Designing a minibinder against a PaaI family thioesterase

Target, a PaaI family thioesterase from Hyphomicrobiales: MKIADIFGADIPFVGFCGIEPIESGGGRSRLEVDVMRHHGNQMGVAHGGLLMTLLDVCMGSAARSAVGSNVLTVDMQTAFIAPASGRLVGQGRVVRAGKSLVFVEADITNAQGDLVCRGTAVFKTAKPVPK

Starting binder, 94 residues: SDEDDEEDRRIMQERMNHLDGAMERAERIPTDEIKEAAAAFVLEVLSDLREDVEEDEDLNPETREAGRAWVRANKEKWRAIYAEARERARRERQ

The target site is a strand surface with hydrophobic residues (Val74, Val95, Leu101, Phe103, Val122), polar ones (Gln77, Thr120) and charged ones (Asp75, Arg96, Lys124), beside a loop running from Gly98 to Ser100. The binder meets it with its first two helices. All structures and binding outcomes here are computed, and none is measured in the laboratory. Each trial makes swaps in the working design, the best binder so far, and is compared with it.

1. Problem: Is the H18W, V45I variant predicted to bind more tightly than the starting design? Solution: No; predicted binding is far weaker. In helix 1, the binder's His18 hydrogen-bonds to the target's Asp75 and Thr120 and rests against Ala121 and Val122. Val45, in helix 2, only grazes the target's Val74 and Leu101. The variant has no reliable placement on the target. Tryptophan may be too bulky for the histidine's niche, though the two swaps cannot be separated.

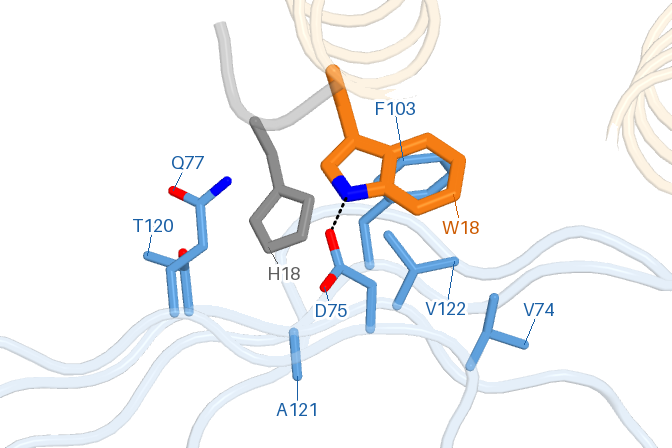
H18W is shown near the target's Asp75, Gln77, Thr120 and Val122, with the old side chain gray, the new one orange and target residues blue. Dashes in these pictures mark polar contacts in a single prediction; a bond that most other predictions lack is treated as absent in the text.

2. Problem: We need a binder at least as good as the working design. Does R15M with G21R clear that bar? Solution: Yes, and in the prediction far surpasses it. The binder's Arg15 sits close to the target's Arg96, positive against positive, whereas Met15 nestles against the target's Leu101, Phe103 and Val122. Further along helix 1, Gly21 hardly reaches the target's Gln77, but Arg21 lies against it and forms a salt bridge with Asp75. The binder's Asp8 also gains a bridge to the target's Arg96. Relieved repulsion, hydrophobic packing and new charge pairs may all contribute. This becomes the working design.

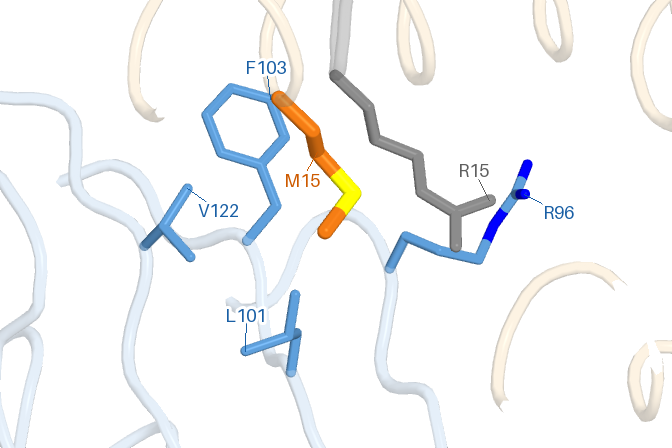
R15M is shown with the target's Arg96, Leu101, Phe103 and Val122.

3. Problem: What happens to predicted affinity when R25V and E44D are introduced? Solution: It falls. The binder's Arg25 bridges to the target's Asp75 and hydrogen-bonds to the backbone of Val74, and a short, nonpolar valine does neither. In helix 2, Asp44 keeps the salt bridge that Glu44 makes to the target's Lys124 and adds one to Lys127. Losing the arginine therefore looks the likelier cause. Neither swap is kept.

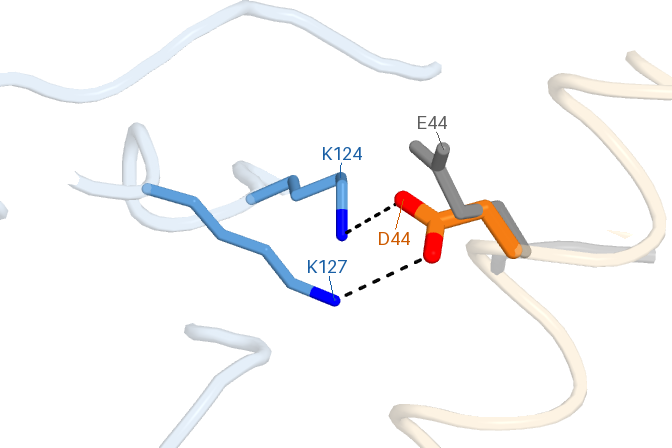
E44D is shown with the target's Lys124 and Lys127.

4. Problem: For H18Y with D56R, which way does predicted binding move? Solution: Sharply downward. The model finds no convincing arrangement of the complex. Tyrosine puts a larger ring into the closely surrounded place of the binder's His18. Meanwhile Asp56, in the loop after helix 2, gives up its salt bridge to the target's Arg96 and takes on the same charge as that former partner. Either change could be responsible, and both are dropped.

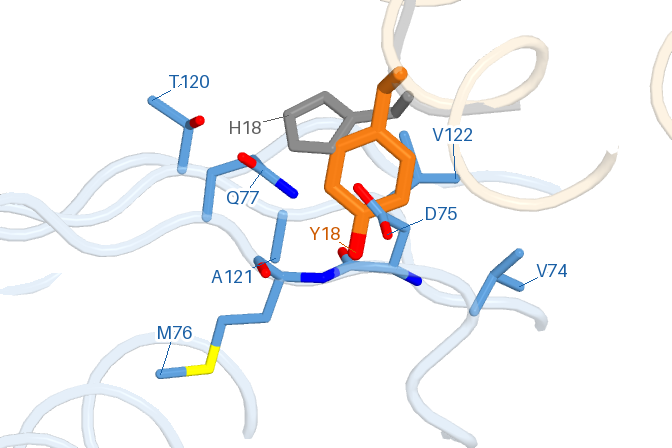
H18Y, with the variant laid onto the earlier design's pose, is shown near the target's Asp75, Gln77, Thr120 and Val122.

5. Problem: Does the M15L, R25Q variant bind more tightly than the working design? Solution: No; modelled binding is weaker. The binder's Leu15 only brushes the target's Phe103 and Val122 and misses Leu101, suggesting that methionine's longer, flexible chain fits this patch better. Gln25 is polar but uncharged, and holds none of the arginine's contacts with the target's Val74 and Asp75. The working design stays.

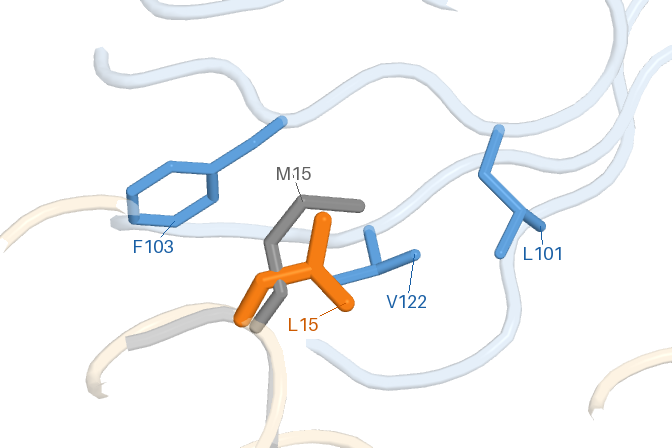
M15L is shown with the target's Leu101, Phe103 and Val122.

6. Problem: Is H18T with R21H at least as good as the working design? Solution: No, it is predicted to fall far short. The binder's Thr18 touches only the target's Phe103, losing the histidine's hydrogen bonds to Asp75 and Thr120. His21 still leans on the target's Gln77 but makes no salt bridge with Asp75. Together the swaps strip partners from that aspartate, and new packing elsewhere on helix 1 apparently cannot compensate. Both are discarded.

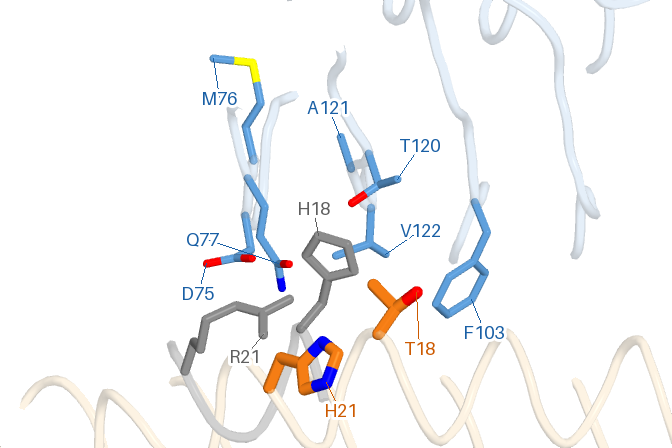
H18T and R21H are shown with target residues including Asp75, Gln77, Phe103 and Thr120.

7. Problem: What happens to affinity with H18N, R25N, V45M and D48R? Solution: Computed affinity falls steeply. The binder's Asn18 retains only the target's Val122, Asn25 has no lasting contact, and Met45 keeps the target's Val74 but loses Leu101. Arg48 gains hydrogen bonds to the target's Ser100, Thr125 and Lys127, yet turns a salt bridge with Lys124 into a meeting of like charges. Blame cannot be divided, but added hydrogen bonds do not rescue the variant, and it is set aside.

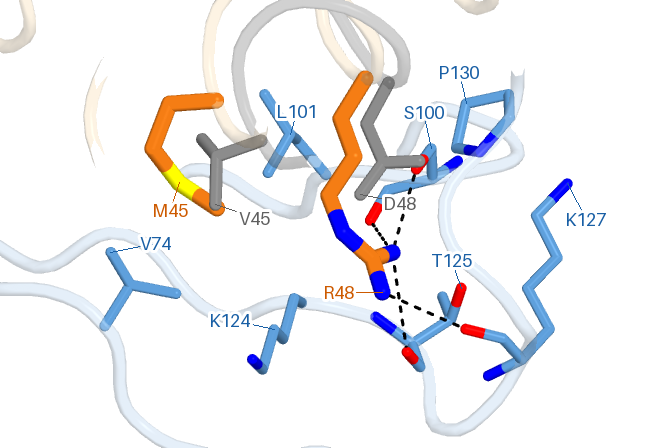
D48R and V45M are shown with target residues including Val74, Ser100, Leu101 and Lys124.

8. Problem: In which direction do M12L, L19I, D58L and A66S move binding? Solution: Upward: predicted binding improves. Binder positions 12 (helix 1), 58 (loop) and 66 (helix 3) have no persistent target contact before or after. Leu19 skims the target's Val74, Leu101 and Val122, and Ile19 skims only Leu101. The contacts do not explain the gain, though an effect on the binder's own fold is possible. All four swaps enter the working design.

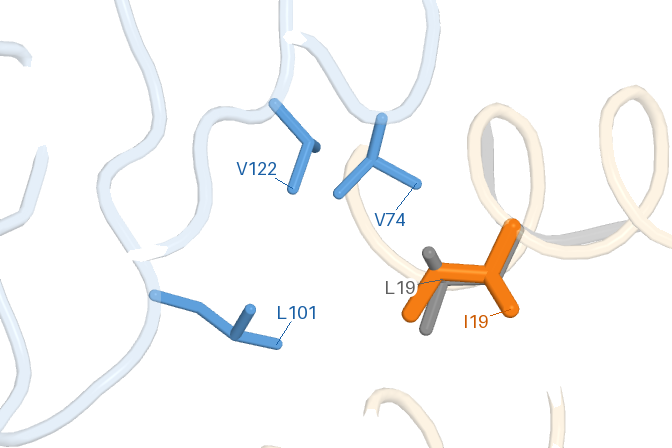
L19I is shown with the target's Val74, Leu101 and Val122.

9. Problem: Does the D20N, T31D, E55A, E76A variant bind more tightly than the working design? Solution: No, predicted binding is essentially unchanged. Binder positions 20, 31 and 76 make no regular contact with the target in either form. At the end of helix 2, Glu55 only grazes the target's Lys99, and Ala55 rests against it, so little seems to be gained or lost. The swaps are not carried forward.

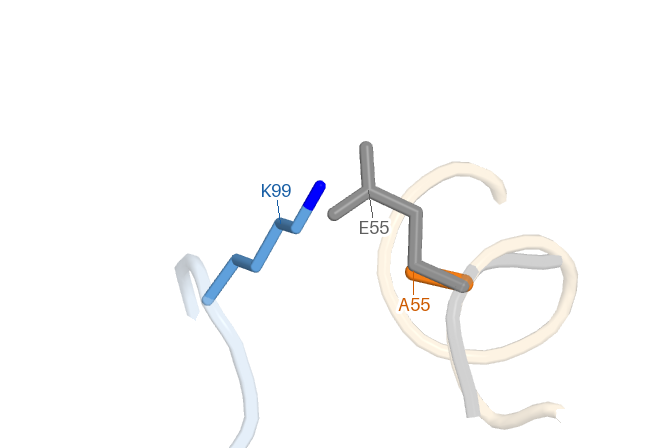
E55A is shown with the target's Lys99.

10. Problem: Does D8T, E14D, M15L and D48E give a binder that at least equals the working design? Solution: No, the model puts it far below. The binder's Asp14 still touches the target's Phe103, and Glu48 preserves the contacts with Ser100, Leu101 and Lys124. However, Thr8 loses the salt bridge and scarcely reaches the target's Arg96, while Leu15 again sits loosely on the hydrophobic patch. Those losses are the most visible suspects. None of the swaps is kept.

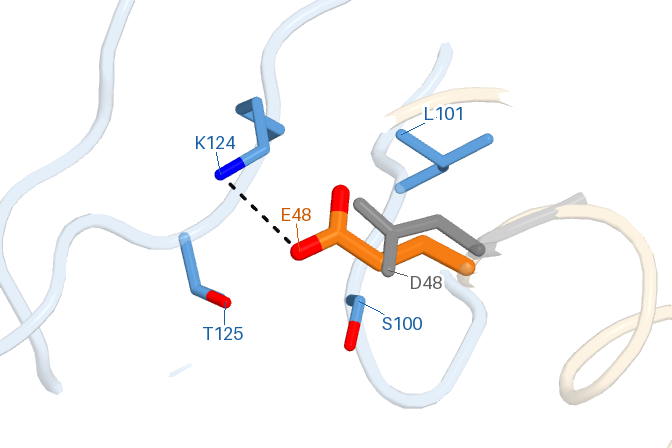
D48E is shown with the target's Ser100, Leu101, Lys124 and Thr125.

11. Problem: What happens to affinity when I11N, M15Y, R21K and A22Y are introduced? Solution: Predicted affinity drops greatly. The variant cannot be placed with confidence. Polar asparagine replaces the binder's Ile11, which lies against the target's Val95 and Arg96. Large tyrosines replace the well-packed Met15 and the small Ala22, beside the target's Val74 and Asp75, while Lys21 at least preserves the charge. Crowding along helix 1 is plausible but unproven. The working design stands.

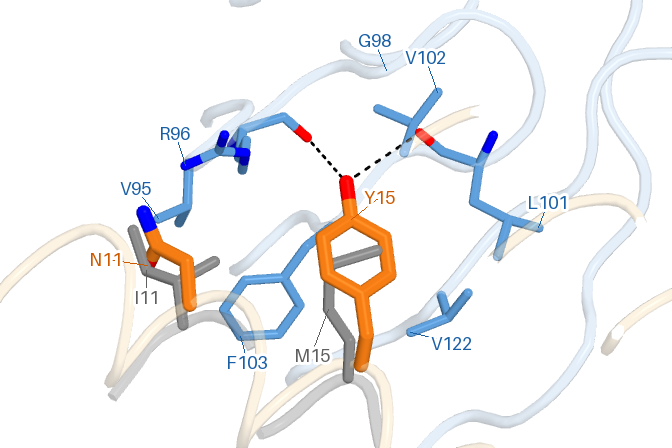
M15Y and I11N are shown with target residues including Val95, Arg96, Leu101 and Phe103.

12. Problem: For E14A with W70F, what is the direction of any change in binding? Solution: There is no clear change in the prediction. The binder's Ala14 touches the target's Phe103 just as Glu14 does, which suggests the carboxylate is dispensable. Position 70, in helix 3, makes no stable target contact with either ring. The variant is not adopted.

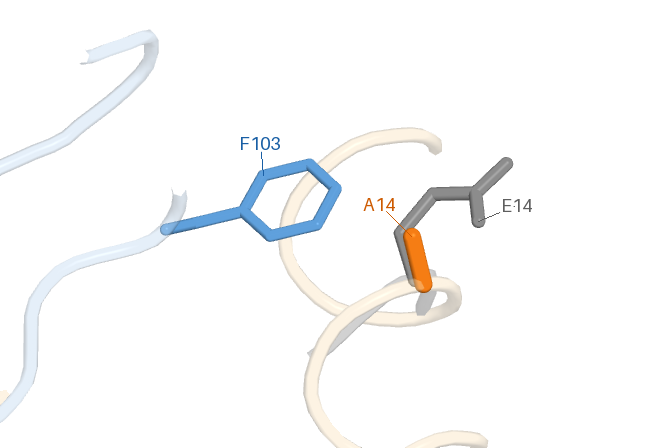
E14A is shown with the target's Phe103.

13. Problem: Is the R21F, E55R variant a tighter binder than the working design? Solution: No; it is expected to bind more weakly. The binder's Phe21 still covers the target's Gln77 but cannot pair with Asp75, and Arg25 loses its hydrogen bond to the target's Val74 backbone. Arg55 brings a positive charge close to the target's Lys99. Both swaps appear to worsen the charge match, and both are dropped.

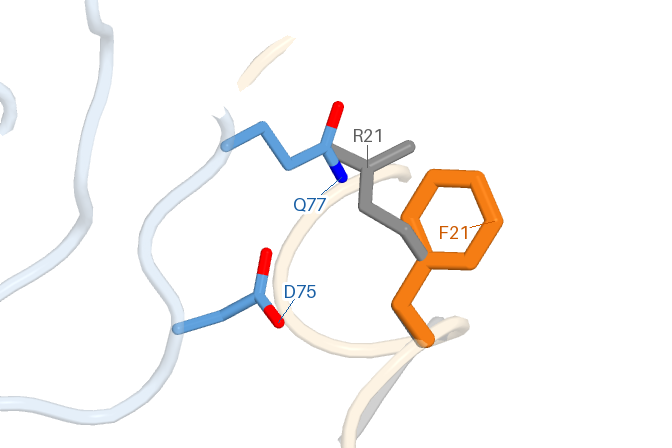
R21F is shown with the target's Asp75 and Gln77.

14. Problem: The bar is again the working design. Does R21Q with E44W clear it? Solution: No, computed binding falls far short. The binder's Gln21 makes only glancing contact with the target's Asp75 and Gln77. Trp44 lies against the target's Lys124 but cannot offset its charge as glutamate does. Each helix thus loses a salt bridge, which probably explains the decline. Neither swap stays.

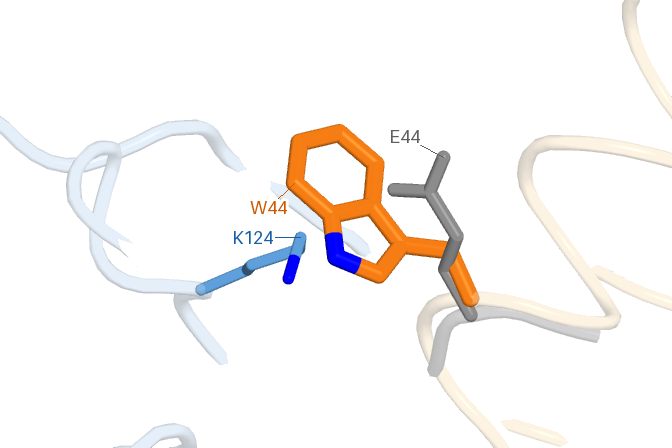
E44W is shown with the target's Lys124.

15. Problem: What do E14Y and H18Y do to affinity? Solution: Modelled affinity falls sharply. The binder's Tyr14 adds contact with the target's Val95 and a hydrogen bond to Glu105. Tyr18 keeps most of the histidine's packing and bonds to the target's Asp75, but not to Thr120. Elsewhere the binder's Asp8, Ile11 and Met15 lose the target's Arg96, Val95 and Leu101 respectively. The larger rings may shift helix 1, costing more than they add. The variant is discarded.

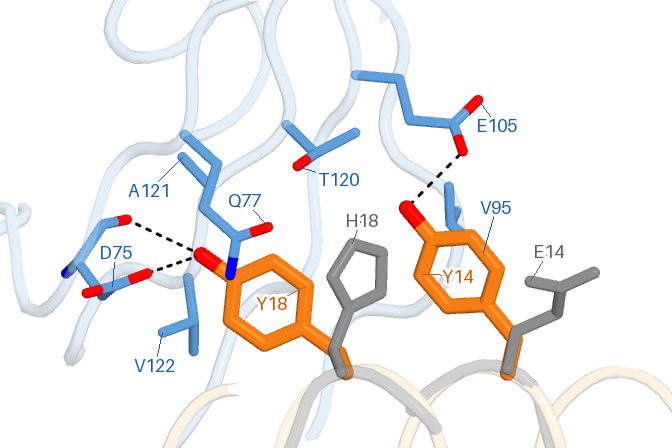
H18Y and E14Y, with the old binder laid onto the new pose, are shown near the target's Asp75, Val95, Glu105 and Thr120.

16. Problem: For D8N with E14A, which way does binding move? Solution: Upward: it is predicted to improve. The binder's Asn8 hydrogen-bonds to the target's Arg96 in place of the aspartate's salt bridge. Ala14 remains against the target's Phe103, and Arg21 gains packing with Asp75. E14A made little difference alongside W70F, hinting that D8N or the combination matters, but the contacts do not show why a neutral partner should do better. This becomes the working design.

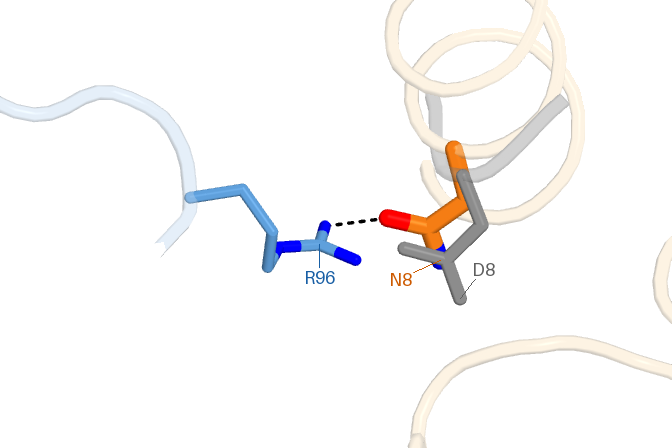
D8N is shown with the target's Arg96.

The best design overall comes from trial 16 and carries D8N, M12L, E14A, R15M, L19I, G21R, D58L and A66S. It is predicted to bind far better than the start, with a confidently modelled interface.

Final binder: SDEDDEENRRILQAMMNHIDRAMERAERIPTDEIKEAAAAFVLEVLSDLREDVEEDELLNPETRESGRAWVRANKEKWRAIYAEARERARRERQ

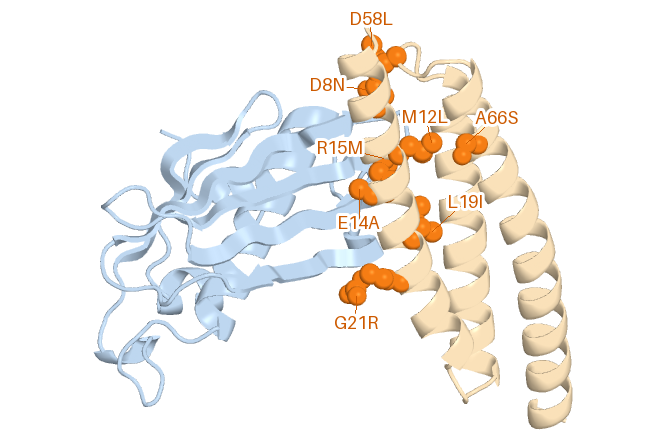
The whole final complex is shown with the target pale blue, the binder pale orange and side chains that differ from the start as orange spheres.

What does this target want from a binder? On helix 1, the predictions favor histidine at 18, bonded to the target's Asp75 and Thr120, and arginines at 21 and 25, also engaging Asp75. They favor methionine at 15 on the target's Leu101, Phe103 and Val122, with Ile11 against Val95 and Arg96. Alanine suffices at binder position 14, and asparagine at 8 can partner the target's Arg96.

Along helix 2 and the following loop, the favored design is acidic. Its Glu44 and Asp48 pair with the target's Lys124, its Glu51 and Glu55 with Lys99, and its Asp56 with Arg96. Its Asp52 hydrogen-bonds to the target's loop backbone from Lys99 to Leu101, while its Val45 and Leu49 cover Leu101.

Because the swaps always come in groups, these preferences are inferences. The predictions argue against replacing His18 with anything tried, putting leucine or tyrosine at 15, removing the positive charge at 21 or 25, and placing arginine at 48, 55 or 56, opposite the target's own positive charges.